The target is the bacilysin biosynthesis oxidoreductase YwfH, from Gammaproteobacteria.

Target sequence: MKKTALKRILITCATSHMGSAVAAQLASTHELILTGRNTEKLTSIKREIEQEHPVLTQALDFFDPHSVDLCSEQIQKNNHSLDGIVFILPRIPPSGNVFPDDDEWHELYRKYFITPLRLLRQLTENNLLRQGCKIVMISGLSSKSALTNYATNNCIRHAWLGQAKTMALSLAGQKISVNTLSLGGVMTDAYIGKMQDKAQTQGISYDELMKNEVANIPLQKYASVDDVVEAVTALLGPLANHMTGQNMLLDGGFFKGY

Starting binder sequence: MIENFLKVAKKYLDEESFELLKKAIEKKGDEISNEKLLEIHDDIMDYIINVSDEIGTNPEEDVKKGKKYSLKDVAEFLGMTAEEFLQKIENN

Computed backbone of the complex, before any changes:
Amino acid sequence: MKKTALKRILITCATSHMGSAVAAQLASTHELILTGRNTEKLTSIKREIEQEHPVLTQALDFFDPHSVDLCSEQIQKNNHSLDGIVFILPRIPPSGNVFPDDDEWHELYRKYFITPLRLLRQLTENNLLRQGCKIVMISGLSSKSALTNYATNNCIRHAWLGQAKTMALSLAGQKISVNTLSLGGVMTDAYIGKMQDKAQTQGISYDELMKNEVANIPLQKYASVDDVVEAVTALLGPLANHMTGQNMLLDGGFFKGY
Amino acid sequence: MIENFLKVAKKYLDEESFELLKKAIEKKGDEISNEKLLEIHDDIMDYIINVSDEIGTNPEEDVKKGKKYSLKDVAEFLGMTAEEFLQKIENN
């Protein structure tokens, strides 16, 4: 009797707090492929979370097309077909420039759109996405609520919405879903440290700073990392059996439009 | 706010970078606004957060282990040179 293959999830930028937290949640029930630039940290995370199911690691630098090619070739060579993708990009540098120059635009689209898209294209073209595969694209508020003067973030995140919708429509015949999770503020350990330092610079308490930072959020807090993990896990599960091409905000009510 | 800002910056920046930043801030003295100081704080910390998030660590723990950051790398993260970054401080 042929046993059904274990479900396999690819996680990009898996050394990030959110990426590693998602990996930790899924490790007990899925085989994982953890990718990112820091291979020592990927190995460390593998050791921390690996249980009964394999946790595989693979170097992946989204700024380098050769790294993308090697990553997809390893997945193909080993026939590591995927049942899900948690697609996290490196943080787009903030730039309060309405008119970035041509070279800045070329670099940003190359690094944060064209080269990362190369991975998704190769996985799709090489038939490495199983029927019913669920793709979760991690994005931010500027995919929906434009940040004044931040043309680069606004445009790149909208380019990904267009690409994600196109994939959702194009891949639906394989029962593949593609949904975007757009995050507001998230209380990672690094962000908590950043806010503690900002309170120190201002000479006020952490609690006073945070009250001001969340004042315009109806739920009066940023999301926890666990809130993000719950949302990602839901979009990898039955919720996405009939939900595709959506951009969902996890923002505590910050965006007040429809 | 300058004194507090410089204490935080000294925690993370390498000695050369810190001295360059300190000189630029001191040249402006009282002319630099608290809003500008917070902008500079956020610029530096955004880079540091990006580095720590990539390696999955805490920035304060990293500096206790000897890690230091350069203004060149901060500026490059923001799409400019270190000289351009310092010029924005001085030209406020």

Every structure and binding outcome here is a computed prediction, and none is a measurement.

## Trial 1: Binder positions 38 and 49

Is binding enhanced by Leu38Tyr with Ile49Gln? No, it is predicted to be diminished, so the starting design remains the reference, our best so far. Both residues lie in helix 3, where Leu38 packs against the target's Lys198 and Gln202, and Ile49 against its Ala190 and Lys194. More polar side chains may suit these hydrophobic contacts less well, but the variant has no reliable pose to show us.

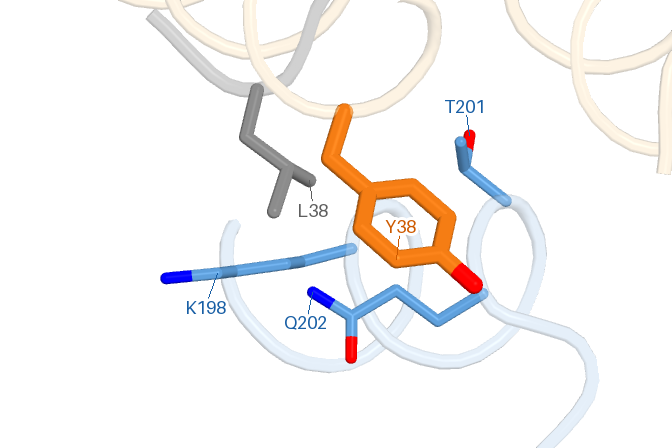
Leu38Tyr beside target Lys198, Thr201 and Gln202, with the old side chain gray, the new one orange and target residues blue. These views use one predicted model apiece and draw its polar contacts as dashes; some don't hold up in repeat predictions, and the text doesn't count them.

## Trial 2: Binder positions 5 and 78

Does Phe5Thr with Leu78Trp strengthen the binder's hold? No, predicted binding gets weaker. In the reference, Phe5 of helix 1 rests on the target's Thr201, while Leu78 of helix 5 only grazes its Pro94. The variant cannot be placed with confidence, and either losing one aromatic ring or accommodating another could be responsible.

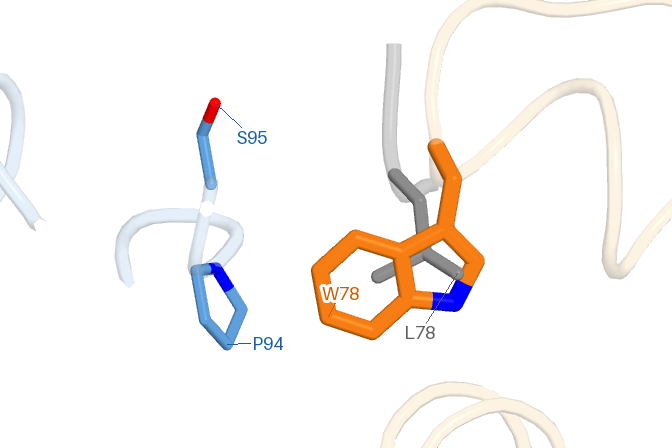
Leu78Trp beside target Pro94 and Ser95.

## Trial 3: Binder positions 11 and 46

Is Lys11Met with Asp46His tolerated without loss of affinity? No, predicted affinity falls sharply. Lys11 in helix 1 forms a salt bridge with the target's Asp197, and Asp46 in helix 3 forms bridges with its Arg91 and Lys194. No dependable pose emerges, but replacing these complementary charges with largely neutral side chains is a plausible cause.

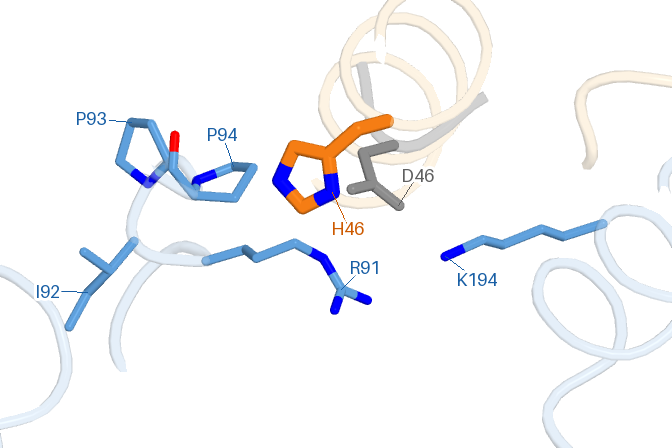
Asp46His with target Arg91, Pro94 and Lys194.

## Trial 4: Binder positions 53 and 54

Does the variant carrying Asp53Arg and Glu54Pro show enhanced binding? No, binding is predicted to be greatly diminished. In helix 3 of the reference, Asp53 brushes the target's Ser16, and Glu54 packs against and pairs with its Arg37. Proline removes that negative charge and can distort a helix, while arginine adds a positive one. With the new pose uncertain, these remain possible explanations.

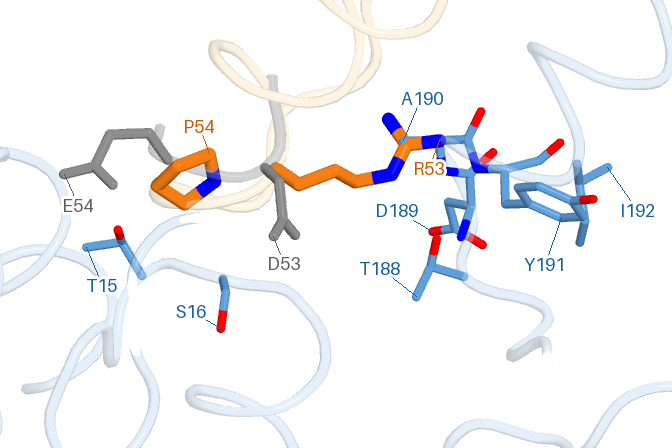
Glu54Pro and Asp53Arg, laid onto the earlier design's pose, near target Thr15, Ser16, Asp189 and Ala190.

## Trial 5: Binder positions 1 and 53

Do Met1Gly and Asp53Glu tighten the hold on the target? No, modelled binding gets much weaker. Met1, at the binder's tip, lies against the target's Thr201 and Gln202, and glycine has no side chain to offer them. Glutamate keeps the charge at position 53, near target Ser16, but adds length. The variant has no trustworthy pose, and we cannot separate the two effects.

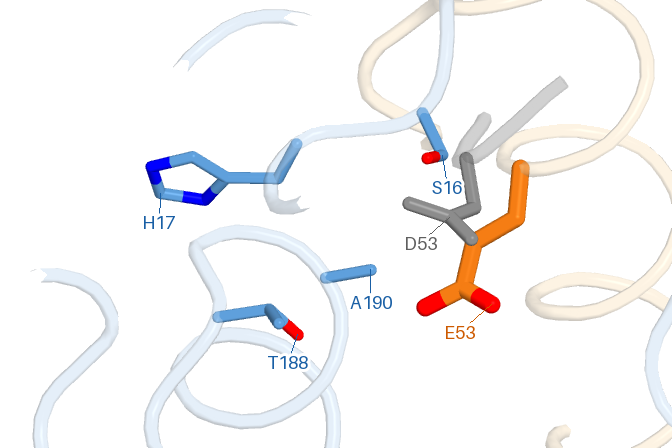
Asp53Glu with target Ser16, His17, Thr188 and Ala190.

## Trial 6: Binder positions 4 and 58

Can the binder take Asn4Lys and Asn58His without losing affinity? No, a large loss is predicted. Asn4 in helix 1 packs on the target's Thr201, and Asn58, in a loop, has only a glancing contact with its Asp189. Both replacements are larger, but the variant's placement is uncertain and these modest contacts do not explain the drop.

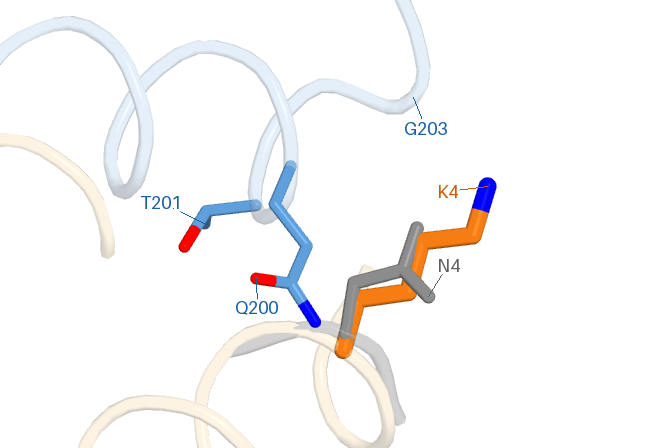
Asn4Lys beside target Gln200, Thr201 and Gly203.

## Trial 7: Binder positions 55 and 77

Is binding enhanced by Ile55Arg with Phe77Met? Yes, it is predicted to be enhanced, and this variant becomes the reference. Ile55 in helix 3 only skims the target's Thr15, Asn38 and Lys41, whereas Arg55 hydrogen-bonds to Asn38 through its backbone. In helix 5, Phe77 packs on target Pro93 and Pro94, but Met77 makes no consistent contact in this model.

Elsewhere, binder His41 gains packing on target Thr201, and binder Asp53 hydrogen-bonds to the backbone of target Arg91. The benefit may come from a small reseating of the binder, and neither substitution can claim it alone.

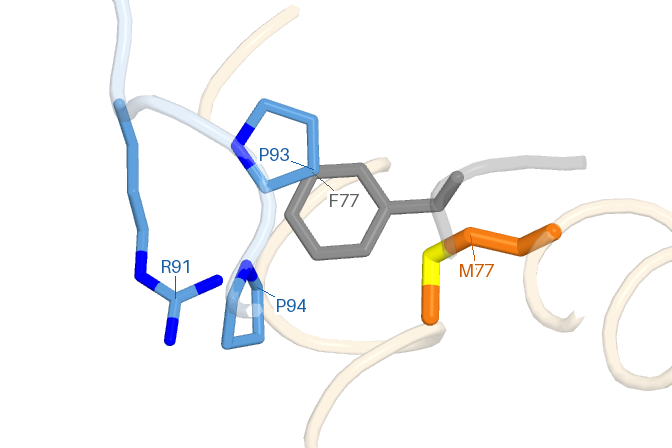
Phe77Met with target Arg91, Pro93 and Pro94.

## Trial 8: Binder position 41

Does His41Phe strengthen how the binder holds on? Yes, it strengthens predicted binding and is carried into the reference. In helix 3, histidine packs on the target's Asp197 and Thr201 and hydrogen-bonds to the latter. Phenylalanine gives up that bond and lies across Lys194, Asp197 and Lys198. Target Lys194 also gains a salt bridge from binder Asp42 and packing from binder Met45.

This substitution comes alone, so it earns the credit. Lysine has a long hydrocarbon stem beneath its charge, and covering such stems with a nonpolar ring appears to be worth more here than the hydrogen bond.

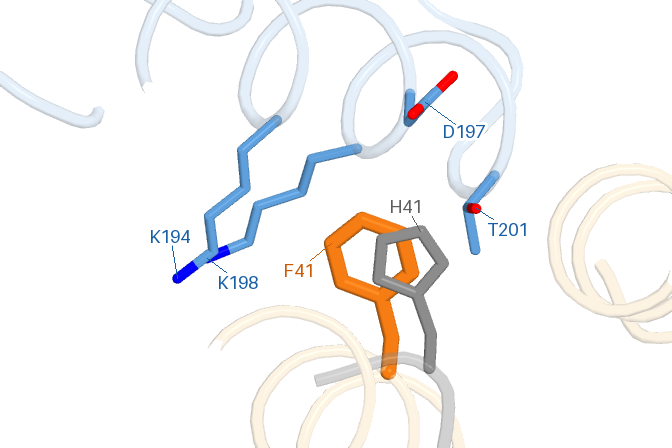
His41Phe with target Lys194, Asp197, Lys198 and Thr201.

## Trial 9: Binder positions 8 and 50

Are Val8Gln and Asn50Tyr tolerated with no cost in affinity? No, much of the predicted affinity is lost. Val8 in helix 1 packs on the target's Asp197 and Gln200; glutamine keeps the first contact and trades the second for a hydrogen bond. In helix 3, Asn50 rests on target Arg91, and tyrosine adds packing on Pro93 and a hydrogen bond to Tyr112. Binder Glu60 even leaves the like charge of target Asp197.

These favorable-looking contacts do not explain the result. Position 8 may need a nonpolar side chain, but the pairing leaves that open.

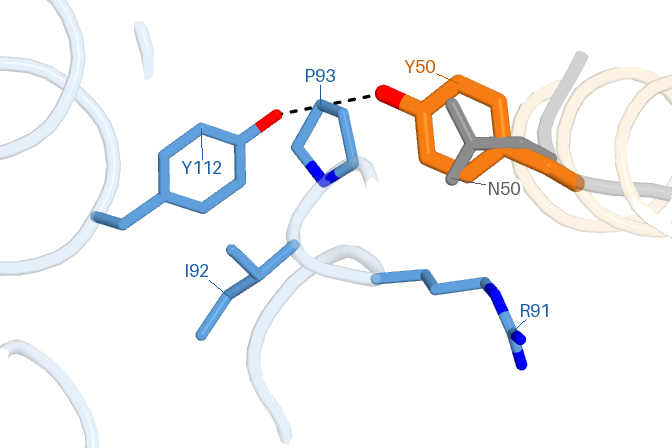
Asn50Tyr with target Arg91, Ile92, Pro93 and Tyr112.

## Trial 10: Binder positions 12 and 38

Is binding enhanced in the Tyr12Trp and Leu38Phe variant? No, it is computed to be greatly diminished. Tyr12 in helix 1 both hydrogen-bonds to and packs on the target's Asp197, while tryptophan keeps only the bond. Phe38 meets target Gln202 as leucine does. Binder Asp42 loses its salt bridge to target Lys198, although binder Glu60 again escapes the repulsion of Asp197. The bulkier rings may disturb the fit along this target helix.

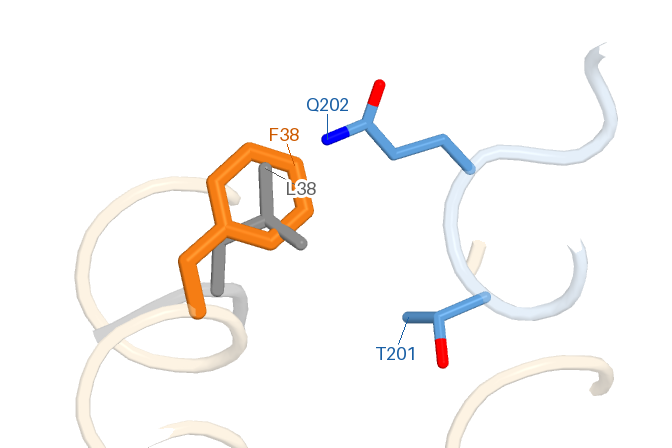
Leu38Phe beside target Thr201 and Gln202.

## Trial 11: Binder positions 5 and 8

Does Phe5Ser with Val8Ile give a firmer hold? No, predicted binding gets far weaker. In helix 1, Ile8 keeps valine's contacts with the target's Asp197 and Gln200, but little Ser5 scarcely reaches the Thr201 that phenylalanine covers. Binder Phe41 also loses its packing on target Lys194, Asp197 and Lys198, and a salt bridge gained between binder Asp46 and target Arg91 does not compensate. Both trials that shrink Phe5 fare worse, suggesting that its ring supports this patch, though neither tests it alone.

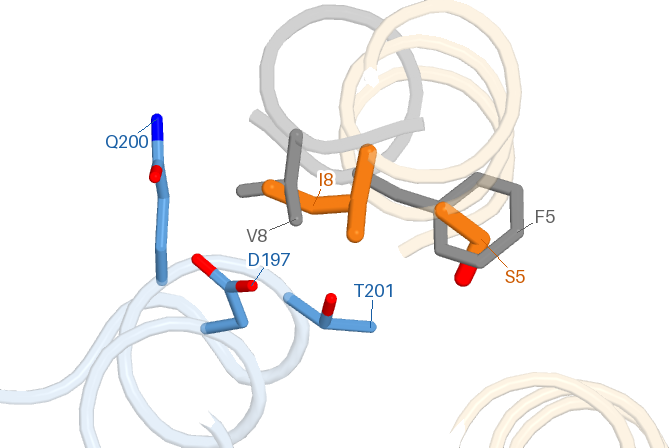
Val8Ile and Phe5Ser with target Asp197, Gln200 and Thr201.

## Trial 12: Binder position 42

Is Asp42Glu tolerated without loss of affinity? No, predicted affinity drops. From helix 3, either acid forms salt bridges with the target's Lys194 and Lys198. The only contact lost is between binder Met77 and target Pro94, one that comes and goes among the models. The contacts offer little explanation, though the longer, more flexible glutamate may cost more to hold in place.

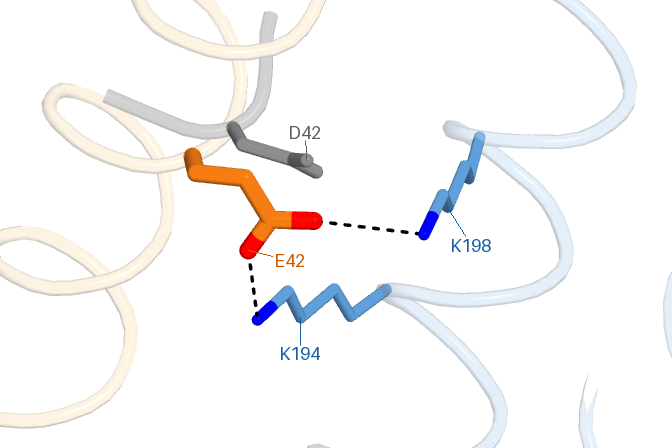
Asp42Glu with target Lys194 and Lys198.

## Trial 13: Binder positions 38 and 41

Do Leu38Ile and Phe41His enhance binding? No, the prediction is for greatly diminished binding. In helix 3, Ile38 still packs on the target's Gln202. His41 regains its packing and hydrogen bond with target Thr201 and still touches Asp197 and Lys198, but it leaves Lys194, which also loses its bridge to binder Asp42. This agrees with trial 8 on the value of phenylalanine, although isoleucine, less comfortable in a helix than leucine, may contribute.

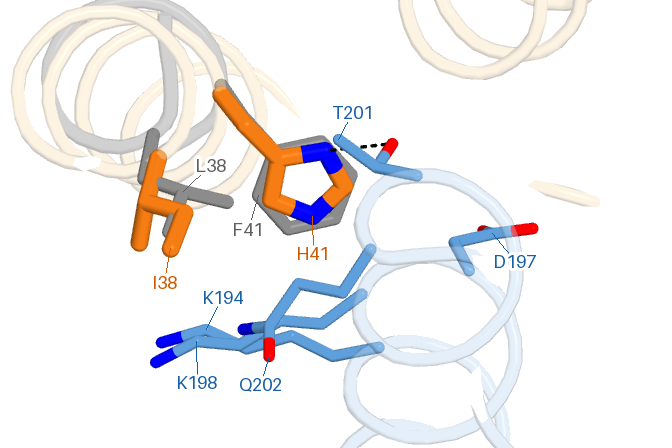
Phe41His and Leu38Ile with target Lys194, Asp197, Lys198, Thr201 and Gln202.

## Trial 14: Binder positions 50 and 77

Does Asn50Tyr with Met77Tyr strengthen the hold on the target? Yes, it greatly strengthens predicted binding, and both are kept. Where Asn50 in helix 3 rests only on the target's Arg91, Tyr50 packs against Phe63, Pro90 and Arg91 and hydrogen-bonds to Arg37. Met77 in helix 5, here modelled against target Pro93 and Pro94, gives way to a tyrosine that packs on Pro93 and hydrogen-bonds to the Arg91 backbone.

Binder Asp46 gains a salt bridge to target Arg91, and the backbone of binder Asp53 bonds to target Thr15 and Ser16, while binder Asp42 loses its bridge to target Lys198. Tyrosine plausibly suits these loops by offering a ring for packing and a hydroxyl for polar groups. Yet Tyr50 sits differently in trial 9, where the variant fares poorly, so the credit belongs to this pair.

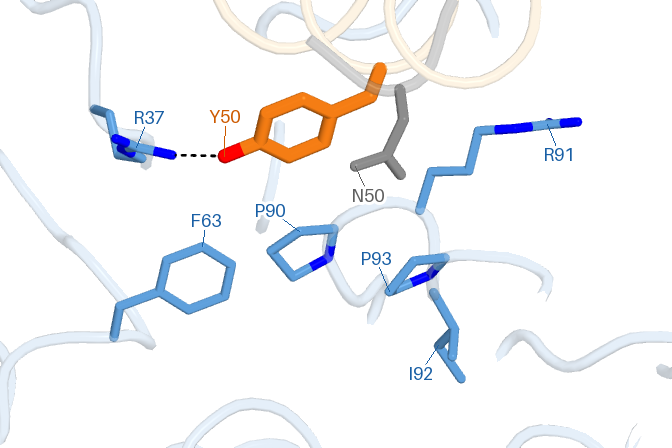
Asn50Tyr with target Arg37, Phe63, Pro90 and Arg91.

## What the target wants

The best design comes from trial 14 and differs from the start by His41Phe, Asn50Tyr, Ile55Arg and Phe77Tyr. It is predicted to bind far better, with a confidently modelled interface.

Final binder sequence: MIENFLKVAKKYLDEESFELLKKAIEKKGDEISNEKLLEIFDDIMDYIIYVSDERGTNPEEDVKKGKKYSLKDVAEYLGMTAEEFLQKIENN

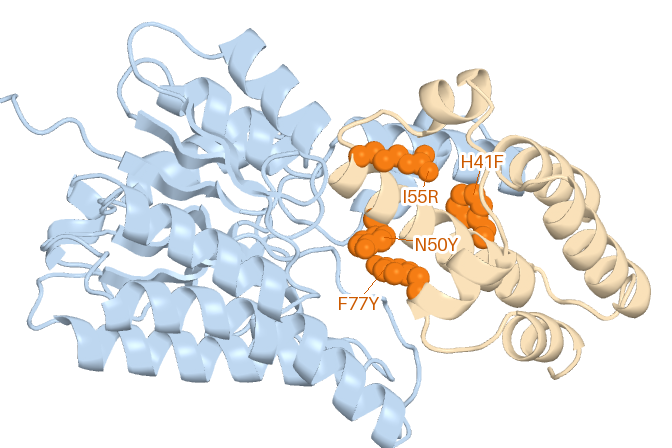
The whole final complex, with the target pale blue, the binder pale orange and side chains that differ from the start as orange spheres.

Along the target's helix around Lys194, Asp197 and Thr201, the predictions favor nonpolar cover, most clearly from binder Phe41, with Met1, Phe5, Val8, Leu38, Met45 and Ile49 nearby. They favor matched charges too: binder Lys11 facing Asp197, which Tyr12 also hydrogen-bonds, a short aspartate at 42 facing Lys194, Asp46 between Arg91 and Lys194, and Glu54 facing Arg37. At the target's loops, they favor tyrosines together at binder positions 50 and 77, with backbone hydrogen bonds from positions 53 to 56.

The predictions disfavor histidine at binder position 41 and glutamate at 42. On the weaker evidence of paired substitutions, they also argue against shrinking Met1 or Phe5, removing the matched charges, enlarging Tyr12 or Leu38, and putting proline at 54.